# Nanobody recognition of a Caudoviricetes metalloprotease

The target, a Caudoviricetes metalloprotease or one domain of it: MPDHLKSKLFDSGMKLYVGKRADETPGWAEHAKATGAKSTDKIADGREIGSLSFYMGSRNEIFISVHHPGGSVNVYVHEMGHAVDYQIIGDGRLVSNDPDWIKLHTDHILNNPLINSYYRGGPSGKNAASGRKELFAEGFAIYNKHGIIGLRGFVGSREVADMMVAVWKRYGVVQ

The starting nanobody, numbered sequentially along the chain: QVQLVESGGGLVQPGRSLRLSCAASGYDSEREIMAWYRQAPGKQRELVASIFLEVSTKYADSVKGRFTISRDNGKNTVYLQMNSLKPEDTAVYYCNVGEGRYWGQGTQVTVSS

Backbone model:
Amino acid sequence: MPDHLKSKLFDSGMKLYVGKRADETPGWAEHAKATGAKSTDKIADGREIGSLSFYMGSRNEIFISVHHPGGSVNVYVHEMGHAVDYQIIGDGRLVSNDPDWIKLHTDHILNNPLINSYYRGGPSGKNAASGRKELFAEGFAIYNKHGIIGLRGFVGSREVADMMVAVWKRYGVVQ
Amino acid sequence: QVQLVESGGGLVQPGRSLRLSCAASGYDSEREIMAWYRQAPGKQRELVASIFLEVSTKYADSVKGRFTISRDNGKNTVYLQMNSLKPEDTAVYYCNVGEGRYWGQGTQVTVSS
Repeated sequence: MPDHLKSKLFDSGMKLYVGKRADETPGWAEHAKATGAKSTDKIADGREIGSLSFYMGSRNEIFISVHHPGGSVNVYVHEMGHAVDYQIIGDGRLVSNDPDWIKLHTDHILNNPLINSYYRGGPSGKNAASGRKELFAEGFAIYNKHGIIGLRGFVGSREVADMMVAVWKRYGVVQ
Repeated sequence: QVQLVESGGGLVQPGRSLRLSCAASGYDSEREIMAWYRQAPGKQRELVASIFLEVSTKYADSVKGRFTISRDNGKNTVYLQMNSLKPEDTAVYYCNVGEGRYWGQGTQVTVSS
């Protein structure tokens, strides 16, 4: 992972909380106070929020549940991918809302039955904007672990992987 | 530019309902706390309701059981369903993202006979 990107996240004041479950981390009490979260609240795919790993944009915080790692190749880097998506431009715009990212997702991912519905439409399978963010975060995790070959395997297309990397290079997400 | 645009305010009789909407543009609110605040004349702005991830909600005690916050992340919009309105609900209602980071211009709700 590029050093300038690590520095950018650090300078943004991003906080990382790690525990067996998110609701057992030092950060949870303030999160619950700010949001009204109950550990047993279920997101659209039925998972309990207290056992998720997630990035929260409002407070720039990552919560990691090590006993519930999910399907990511690296849950730490996946959630850092969300933080990069939210923070790298610096003015509230997301890289995953760049017109070229929207176009690559709409044209090649959204209706592709070979891609897990999570990356098409997020936890519900029906929210394209959520799917764009999840594609960004897991694509970021895969690229950092396996490079372009892994990314091509993830999306099933050299051209789509190249489009993703082109957007990332524009914003300094990758070299 | 980030914009938050409220709609749905108006003048209603006590006991009636209103539904407020806030559409966000230039910003993706999915991983953000979205909230409704209100400010009556001569009073401080107060939290009415907030929502995170469509499931984590918070309500002021004065509105619990009467108001419901919800969101449609596909439309980047947050709603406030206000049932059983009372004169003390009269205020300007403001949409907020990120615990004060971005604010709408407000929409007036007046509950009067």

All structures and changes in binding described here were predicted by computation, and none was checked by experiment.

## 1. Y27F+V55W

With Y27F+V55W, the modelled interface improved. In CDR2, the binder's Val55 had rested against the target's Asp41, whereas the larger tryptophan reached a hydrophobic patch formed by target Ile43, Ile49, Leu52 and Phe54. In CDR1, Tyr27 had lain against target Gly92, which phenylalanine only grazed. Covering nonpolar surface with the broad indole ring was the likelier source of the gain, although the mutations were not tested separately. This candidate became the template, the design on which further mutations were made.

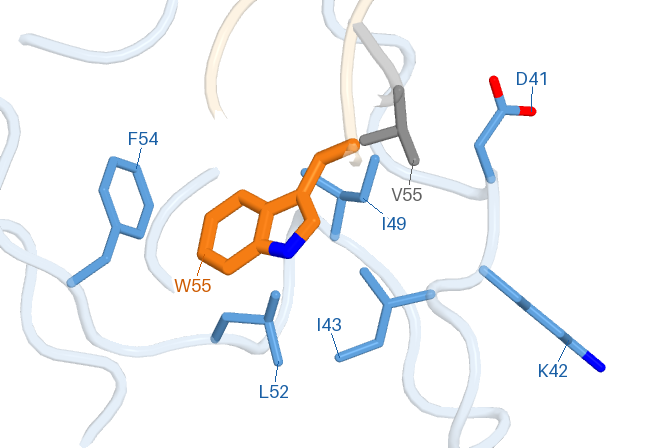
V55W beside target Asp41, Ile43, Ile49, Leu52 and Phe54, with the old side chain in gray, the new one in orange and target residues in blue. Here and below, any dashes link polar atoms that lie close in one sampled model; only those that persist from model to model count as bonds in the text.

## 2. E32D+W55I

The candidate E32D+W55I ranked far lower than the template. Isoleucine at binder position 55 touched target Asp41 and Ile43 but no longer reached Ile49, Leu52 or Phe54. In CDR1, Asp32 kept the hydrogen bonds that glutamate had made to target Ser58, though it lost contact with Gly57. Elsewhere, binder Asp28 lost a hydrogen bond to target Tyr86, and binder Phe52 parted from target Phe54. The contacts suggested that isoleucine, though hydrophobic, was too small to span the patch.

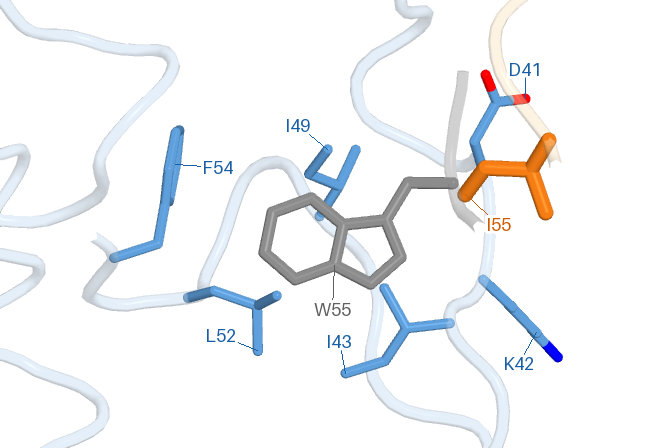
W55I with target Asp41, Ile43, Ile49, Leu52 and Phe54.

## 3. R31Y+E54D

R31Y+E54D underperformed badly in silico, and no reliable binding pose emerged. In the template, Arg31 of CDR1 formed a salt bridge with target Glu134 and hydrogen bonds with His82, Tyr86 and the backbone of Tyr55 and Gly57. Tyrosine could supply neither the positive charge nor the multiple hydrogen-bond donors of a guanidinium group. Because binder Glu54 in CDR2 had no persistent target contact, losing the arginine was the more plausible cause.

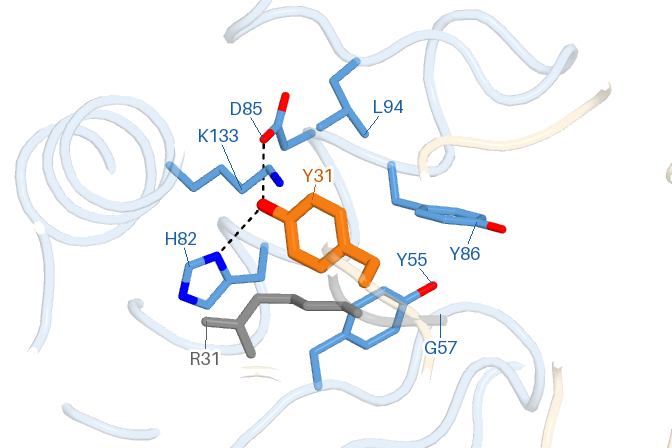
R31Y among target Tyr55, Gly57, His82, Asp85, Tyr86, Leu94 and Lys133.

## 4. I33L+K58N

Predicted affinity was higher for I33L+K58N. Like the isoleucine before it, Leu33 in CDR1 packed against target Ala34, Thr35 and Met56 and hydrogen-bonded through its backbone to Ser58, although it no longer packed on that serine. In CDR2, Lys58 had donated hydrogen bonds to the backbone of target Lys33 and Ala34 and touched Thr35 and Gly36; asparagine retained only the Gly36 contact. Binder Asp28 also stopped packing against target Lys133. These changes, mostly losses, did not explain the gain. Both mutations were carried into the new template.

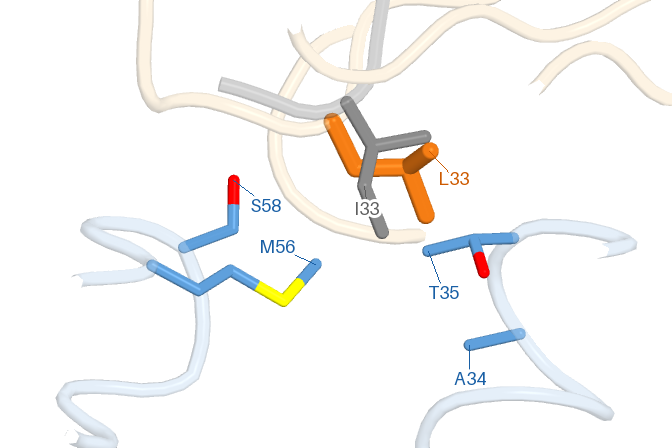
I33L next to target Ala34, Thr35, Met56 and Ser58.

## 5. G26S+R31A+E32N

Under G26S+R31A+E32N, all in CDR1, the modelled interface deteriorated sharply, leaving no trustworthy pose. Binder Gly26 had only brushed target Asp91 and Gly92. Alanine removed the side chain with which Arg31 had engaged target Glu134 and His82, while asparagine shortened and neutralized the binder's partner for target Ser58. The result was consistent with a need for Arg31, but the other mutations could have contributed.

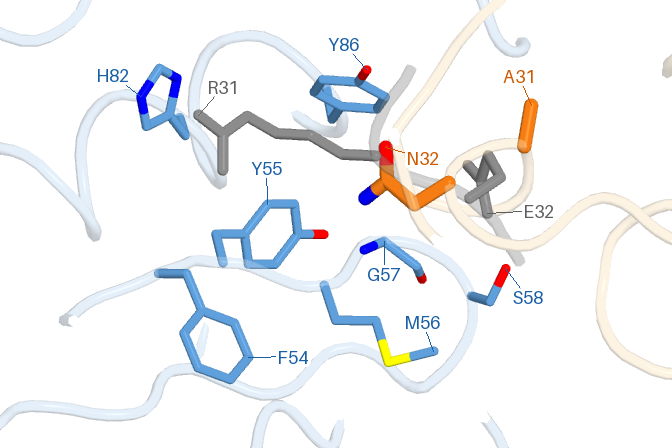
R31A and E32N, laid onto the template's pose, with target Phe54 through Ser58, His82 and Tyr86.

## 6. E32R+L33N

The combination E32R+L33N ranked much lower and could not be placed on the target with confidence. Arginine put a long, positive hydrogen-bond donor where binder Glu32 had offered an acceptor to target Ser58. Asparagine put a polar amide where binder Leu33 had covered target Ala34, Thr35 and Met56. Either mismatch might have been enough to unseat CDR1.

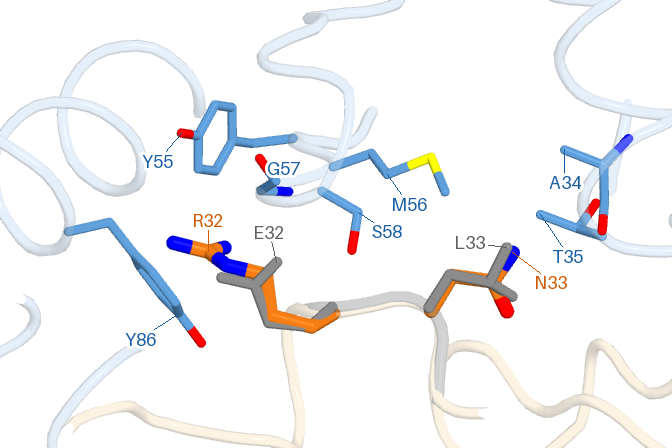
L33N and E32R, superposed on the template's pose, near target Ala34, Thr35, Met56, Gly57, Ser58 and Tyr86.

## 7. W55F+E99A

W55F+E99A made the modelled interaction far weaker, and the pose became uncertain. Phenylalanine kept binder position 55 aromatic but offered less surface to target Ile43, Ile49, Leu52 and Phe54. In CDR3, alanine removed the carboxylate that had formed a salt bridge with target Arg59. With both features changed together, it remained unclear whether phenylalanine alone could have stood in for tryptophan.

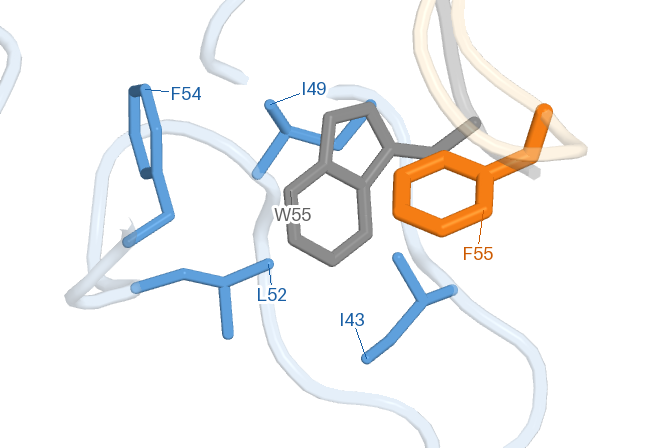
W55F, placed in the template's pose, facing target Ile43, Ile49, Leu52 and Phe54.

## 8. F27A+E32D+S50P

F27A+E32D+S50P outperformed the template in silico. Binder Phe27 had scarcely touched target Gly92, so alanine, which made no lasting contact, gave up little. Asp32 kept a hydrogen bond to the backbone of target Ser58 and traded the Gly57 contact and the bond to the serine side chain for packing and hydrogen bonding with Tyr86. In CDR2, Pro50 settled against target Thr35, which serine had only skimmed. Binder Arg31, Leu53 and Glu54 gained contacts with target Lys133, Phe54 and Ile43, respectively.

Proline may have helped by restraining CDR2, but no mutation could be credited individually. E32D had also been part of candidate 2, which strengthened the suspicion that W55I caused that loss. The triple mutant became the template.

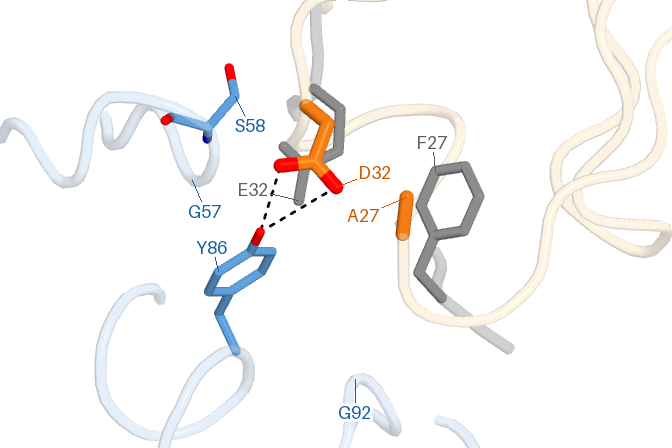
E32D and F27A with target Gly57, Ser58, Tyr86 and Gly92.

## 9. D32P+G98A

For D32P+G98A, predicted affinity was far lower, and no dependable pose was found. Proline removed the carboxylate from a binder residue that had hydrogen-bonded to target Ser58 and Tyr86. Its ring would also constrain the backbone directly beside Arg31. Gly98 in CDR3 had made only glancing contact with target Ser58, so the proline seemed the greater disturbance, though alanine could not be cleared.

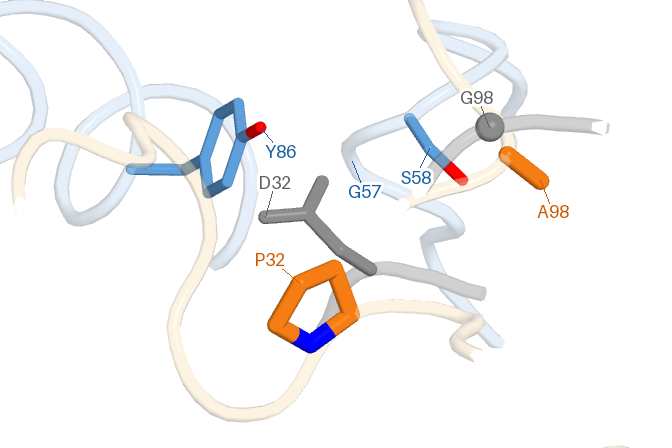
D32P and G98A, overlaid on the template's pose, with target Gly57, Ser58 and Tyr86.

## 10. D28Y+N58H

D28Y+N58H fell far below the template in the ranking and gave no credible pose. Asp28 in CDR1 had lain against target Leu94 and formed a salt bridge with Lys133, which neutral, bulky tyrosine could not reproduce. Histidine placed a ring where binder Asn58 had touched target Gly36. Since position 58 had accommodated both lysine and asparagine, the lost charge pair was the more likely explanation.

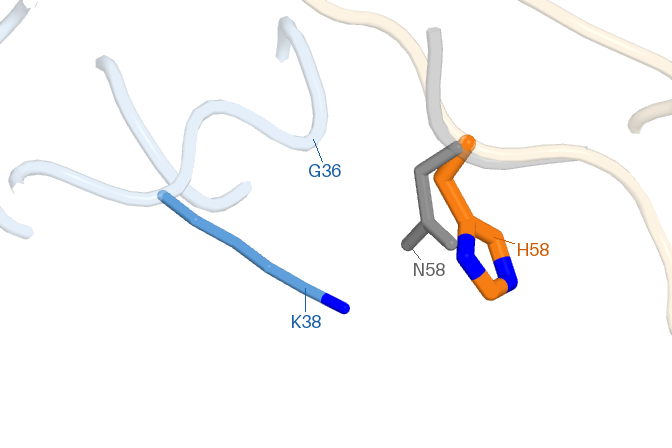
N58H, set in the template's pose, beside target Gly36 and Lys38.

## 11. G98A+E99L

The modelled interaction became much weaker with G98A+E99L, both in CDR3. Ala98 grazed target Ser58 just as glycine had. Leu99 preserved glutamate's packing against target Ala34 but could not form its salt bridge with Arg59, and binder Arg31 lost its contact with target Lys133. Together with candidate 7, this suggested that the charge of Glu99 mattered and that nonpolar contact could not replace it.

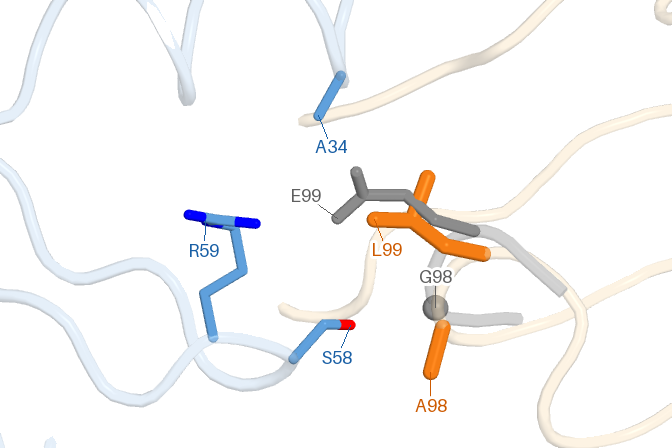
E99L and G98A near target Ala34, Ser58 and Arg59.

## 12. E30R+W55E

With E30R+W55E, the modelled interface deteriorated greatly, and the nanobody shifted on the target. Glu30 in CDR1 had hydrogen-bonded to target Ser130 and paired with Lys133. Arginine, carrying the same charge as that lysine, lost both interactions and lay against target Pro123.

In this template, binder Trp55 covered target Thr35 and Ala37 as well as the hydrophobic patch, and hydrogen-bonded to target His31. Glutamate bonded to His31 and Thr35 but lost Ile43, Leu52 and Phe54, so polar contacts apparently made a poor substitute for the ring. Binder Asp28 moved from target Leu94 toward Lys133, and binder Arg31 and Leu33 also lost some packing.

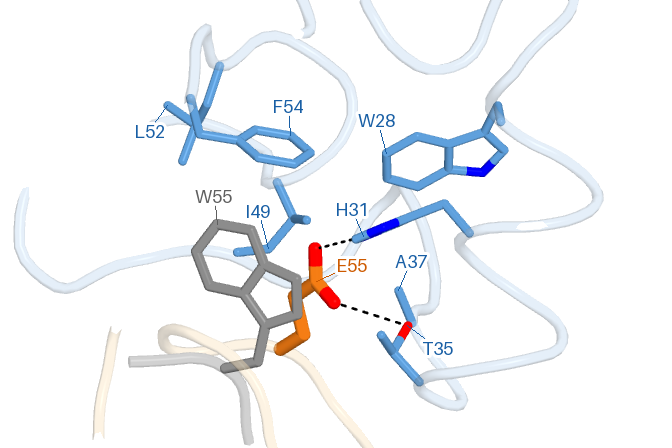
W55E among target Trp28, His31, Thr35, Ala37, Ile49, Leu52 and Phe54.

## 13. D28Y+R31D+S56A

The candidate D28Y+R31D+S56A underperformed by a wide margin in silico, with no convincing pose. Tyrosine again removed the binder's Asp28 salt bridge to target Lys133. Aspartate at position 31 put a negative charge where arginine had paired with target Glu134, inviting repulsion. In CDR2, alanine deleted the hydroxyl of Ser56, which had hydrogen-bonded to target Asp41. The separate costs could not be resolved.

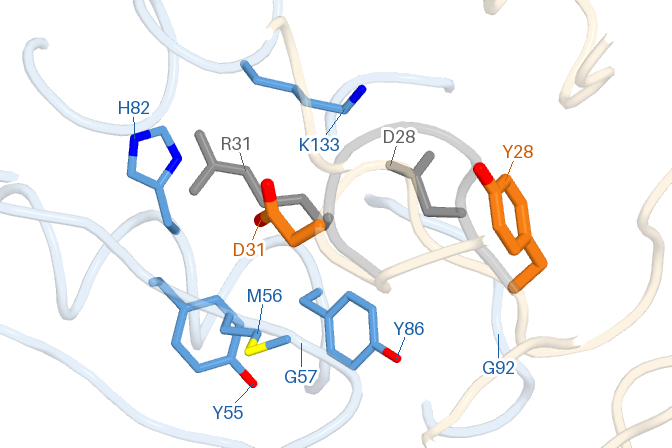
R31D and D28Y, laid onto the template's pose, with target Tyr55, Met56, Gly57, His82, Tyr86, Gly92 and Lys133.

## 14. D28I+W55V

Predicted affinity was much lower with D28I+W55V. Binder Ile28 lost the salt bridge and only brushed target Asn127, Ala129 and Lys133. Val55 withdrew from the hydrophobic patch to target Ala37 and Asp41, much as in the starting design. The pose shifted, bringing binder Ala27 against target Leu94, Asn97 and Lys133, while binder Glu30 lost its own salt bridge to Lys133 and Arg31 lost packing on target Tyr86. Weakening both CDR1 and CDR2 probably allowed the nanobody to slide.

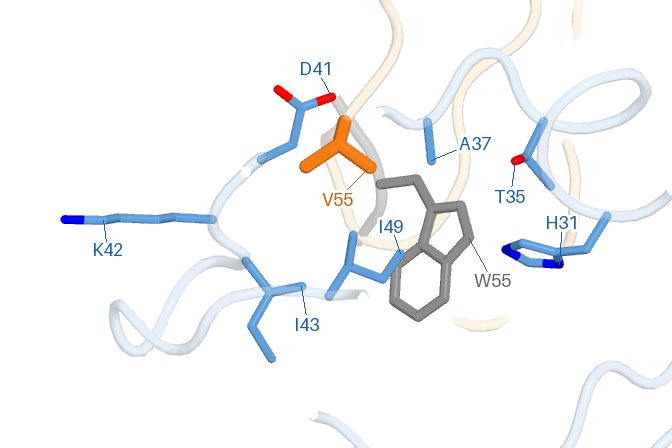
W55V with target His31, Thr35, Ala37, Asp41, Ile43 and Ile49.

## 15. S56N+G98K

S56N+G98K ranked about level with the template. Binder Asn56 lost serine's hydrogen bond to target Asp41, but neighboring Thr57 formed new ones to Asp41 and Lys38. Binder Lys98 packed against target Ser58, and Arg31 gained a backbone hydrogen bond to the same serine. Meanwhile, binder Glu54, Trp55 and Glu99 lost contact with target Pro123, Ile43 and Ala34, respectively. Gains and losses appeared to cancel, and the room found for lysine argued against simple crowding by Ala98 in candidates 9 and 11. The template was retained.

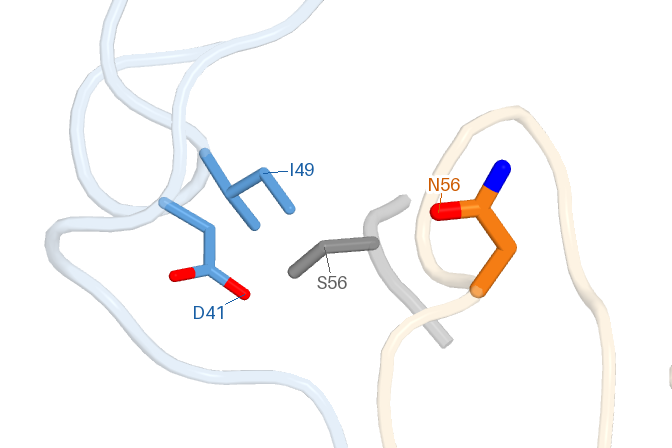
S56N near target Asp41 and Ile49.

## What the predictions favor

The best design was candidate 8, which carried Y27A+E32D+I33L+S50P+V55W+K58N and ranked far higher than the starting nanobody, with a confidently predicted interface.

Its sequence: QVQLVESGGGLVQPGRSLRLSCAASGADSERDLMAWYRQAPGKQRELVAPIFLEWSTNYADSVKGRFTISRDNGKNTVYLQMNSLKPEDTAVYYCNVGEGRYWGQGTQVTVSS

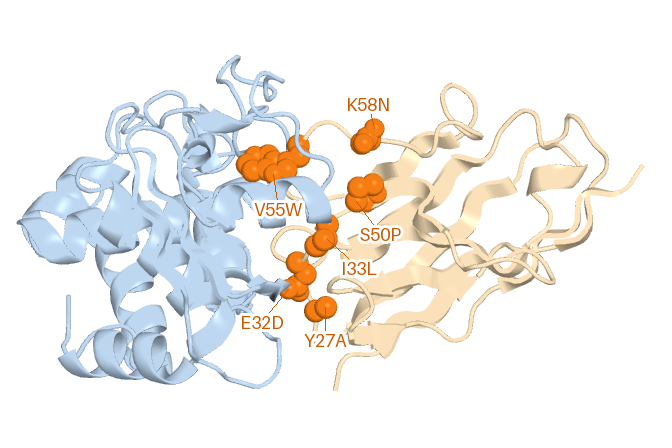
The final complex, with the target in pale blue, the binder in pale orange and side chains that differ from the start as orange spheres.

Every candidate combined mutations, so the preferences at single positions remain inferences. The predictions favored a CDR1 with complementary charges: Arg31 to engage target Glu134, His82 and the nearby backbone, and acidic residues at 28 and 30 to meet target Lys133. They also favored an acidic residue at binder position 32 beside target Ser58, an aliphatic one at 33 against target Ala34, Thr35 and Met56, and Glu99 in CDR3 opposite target Arg59.

In CDR2, the models favored Trp55 across target Ile43, Ile49, Leu52 and Phe54, alongside the binder's unvaried Phe52 and with Pro50 against target Thr35. Binder positions 27, 56, 58 and 98 accepted some variation. The changes to avoid, on these predictions, were removing or reversing the paired charges, putting proline or arginine at 32, making 33 polar, and replacing Trp55 with a smaller or charged side chain.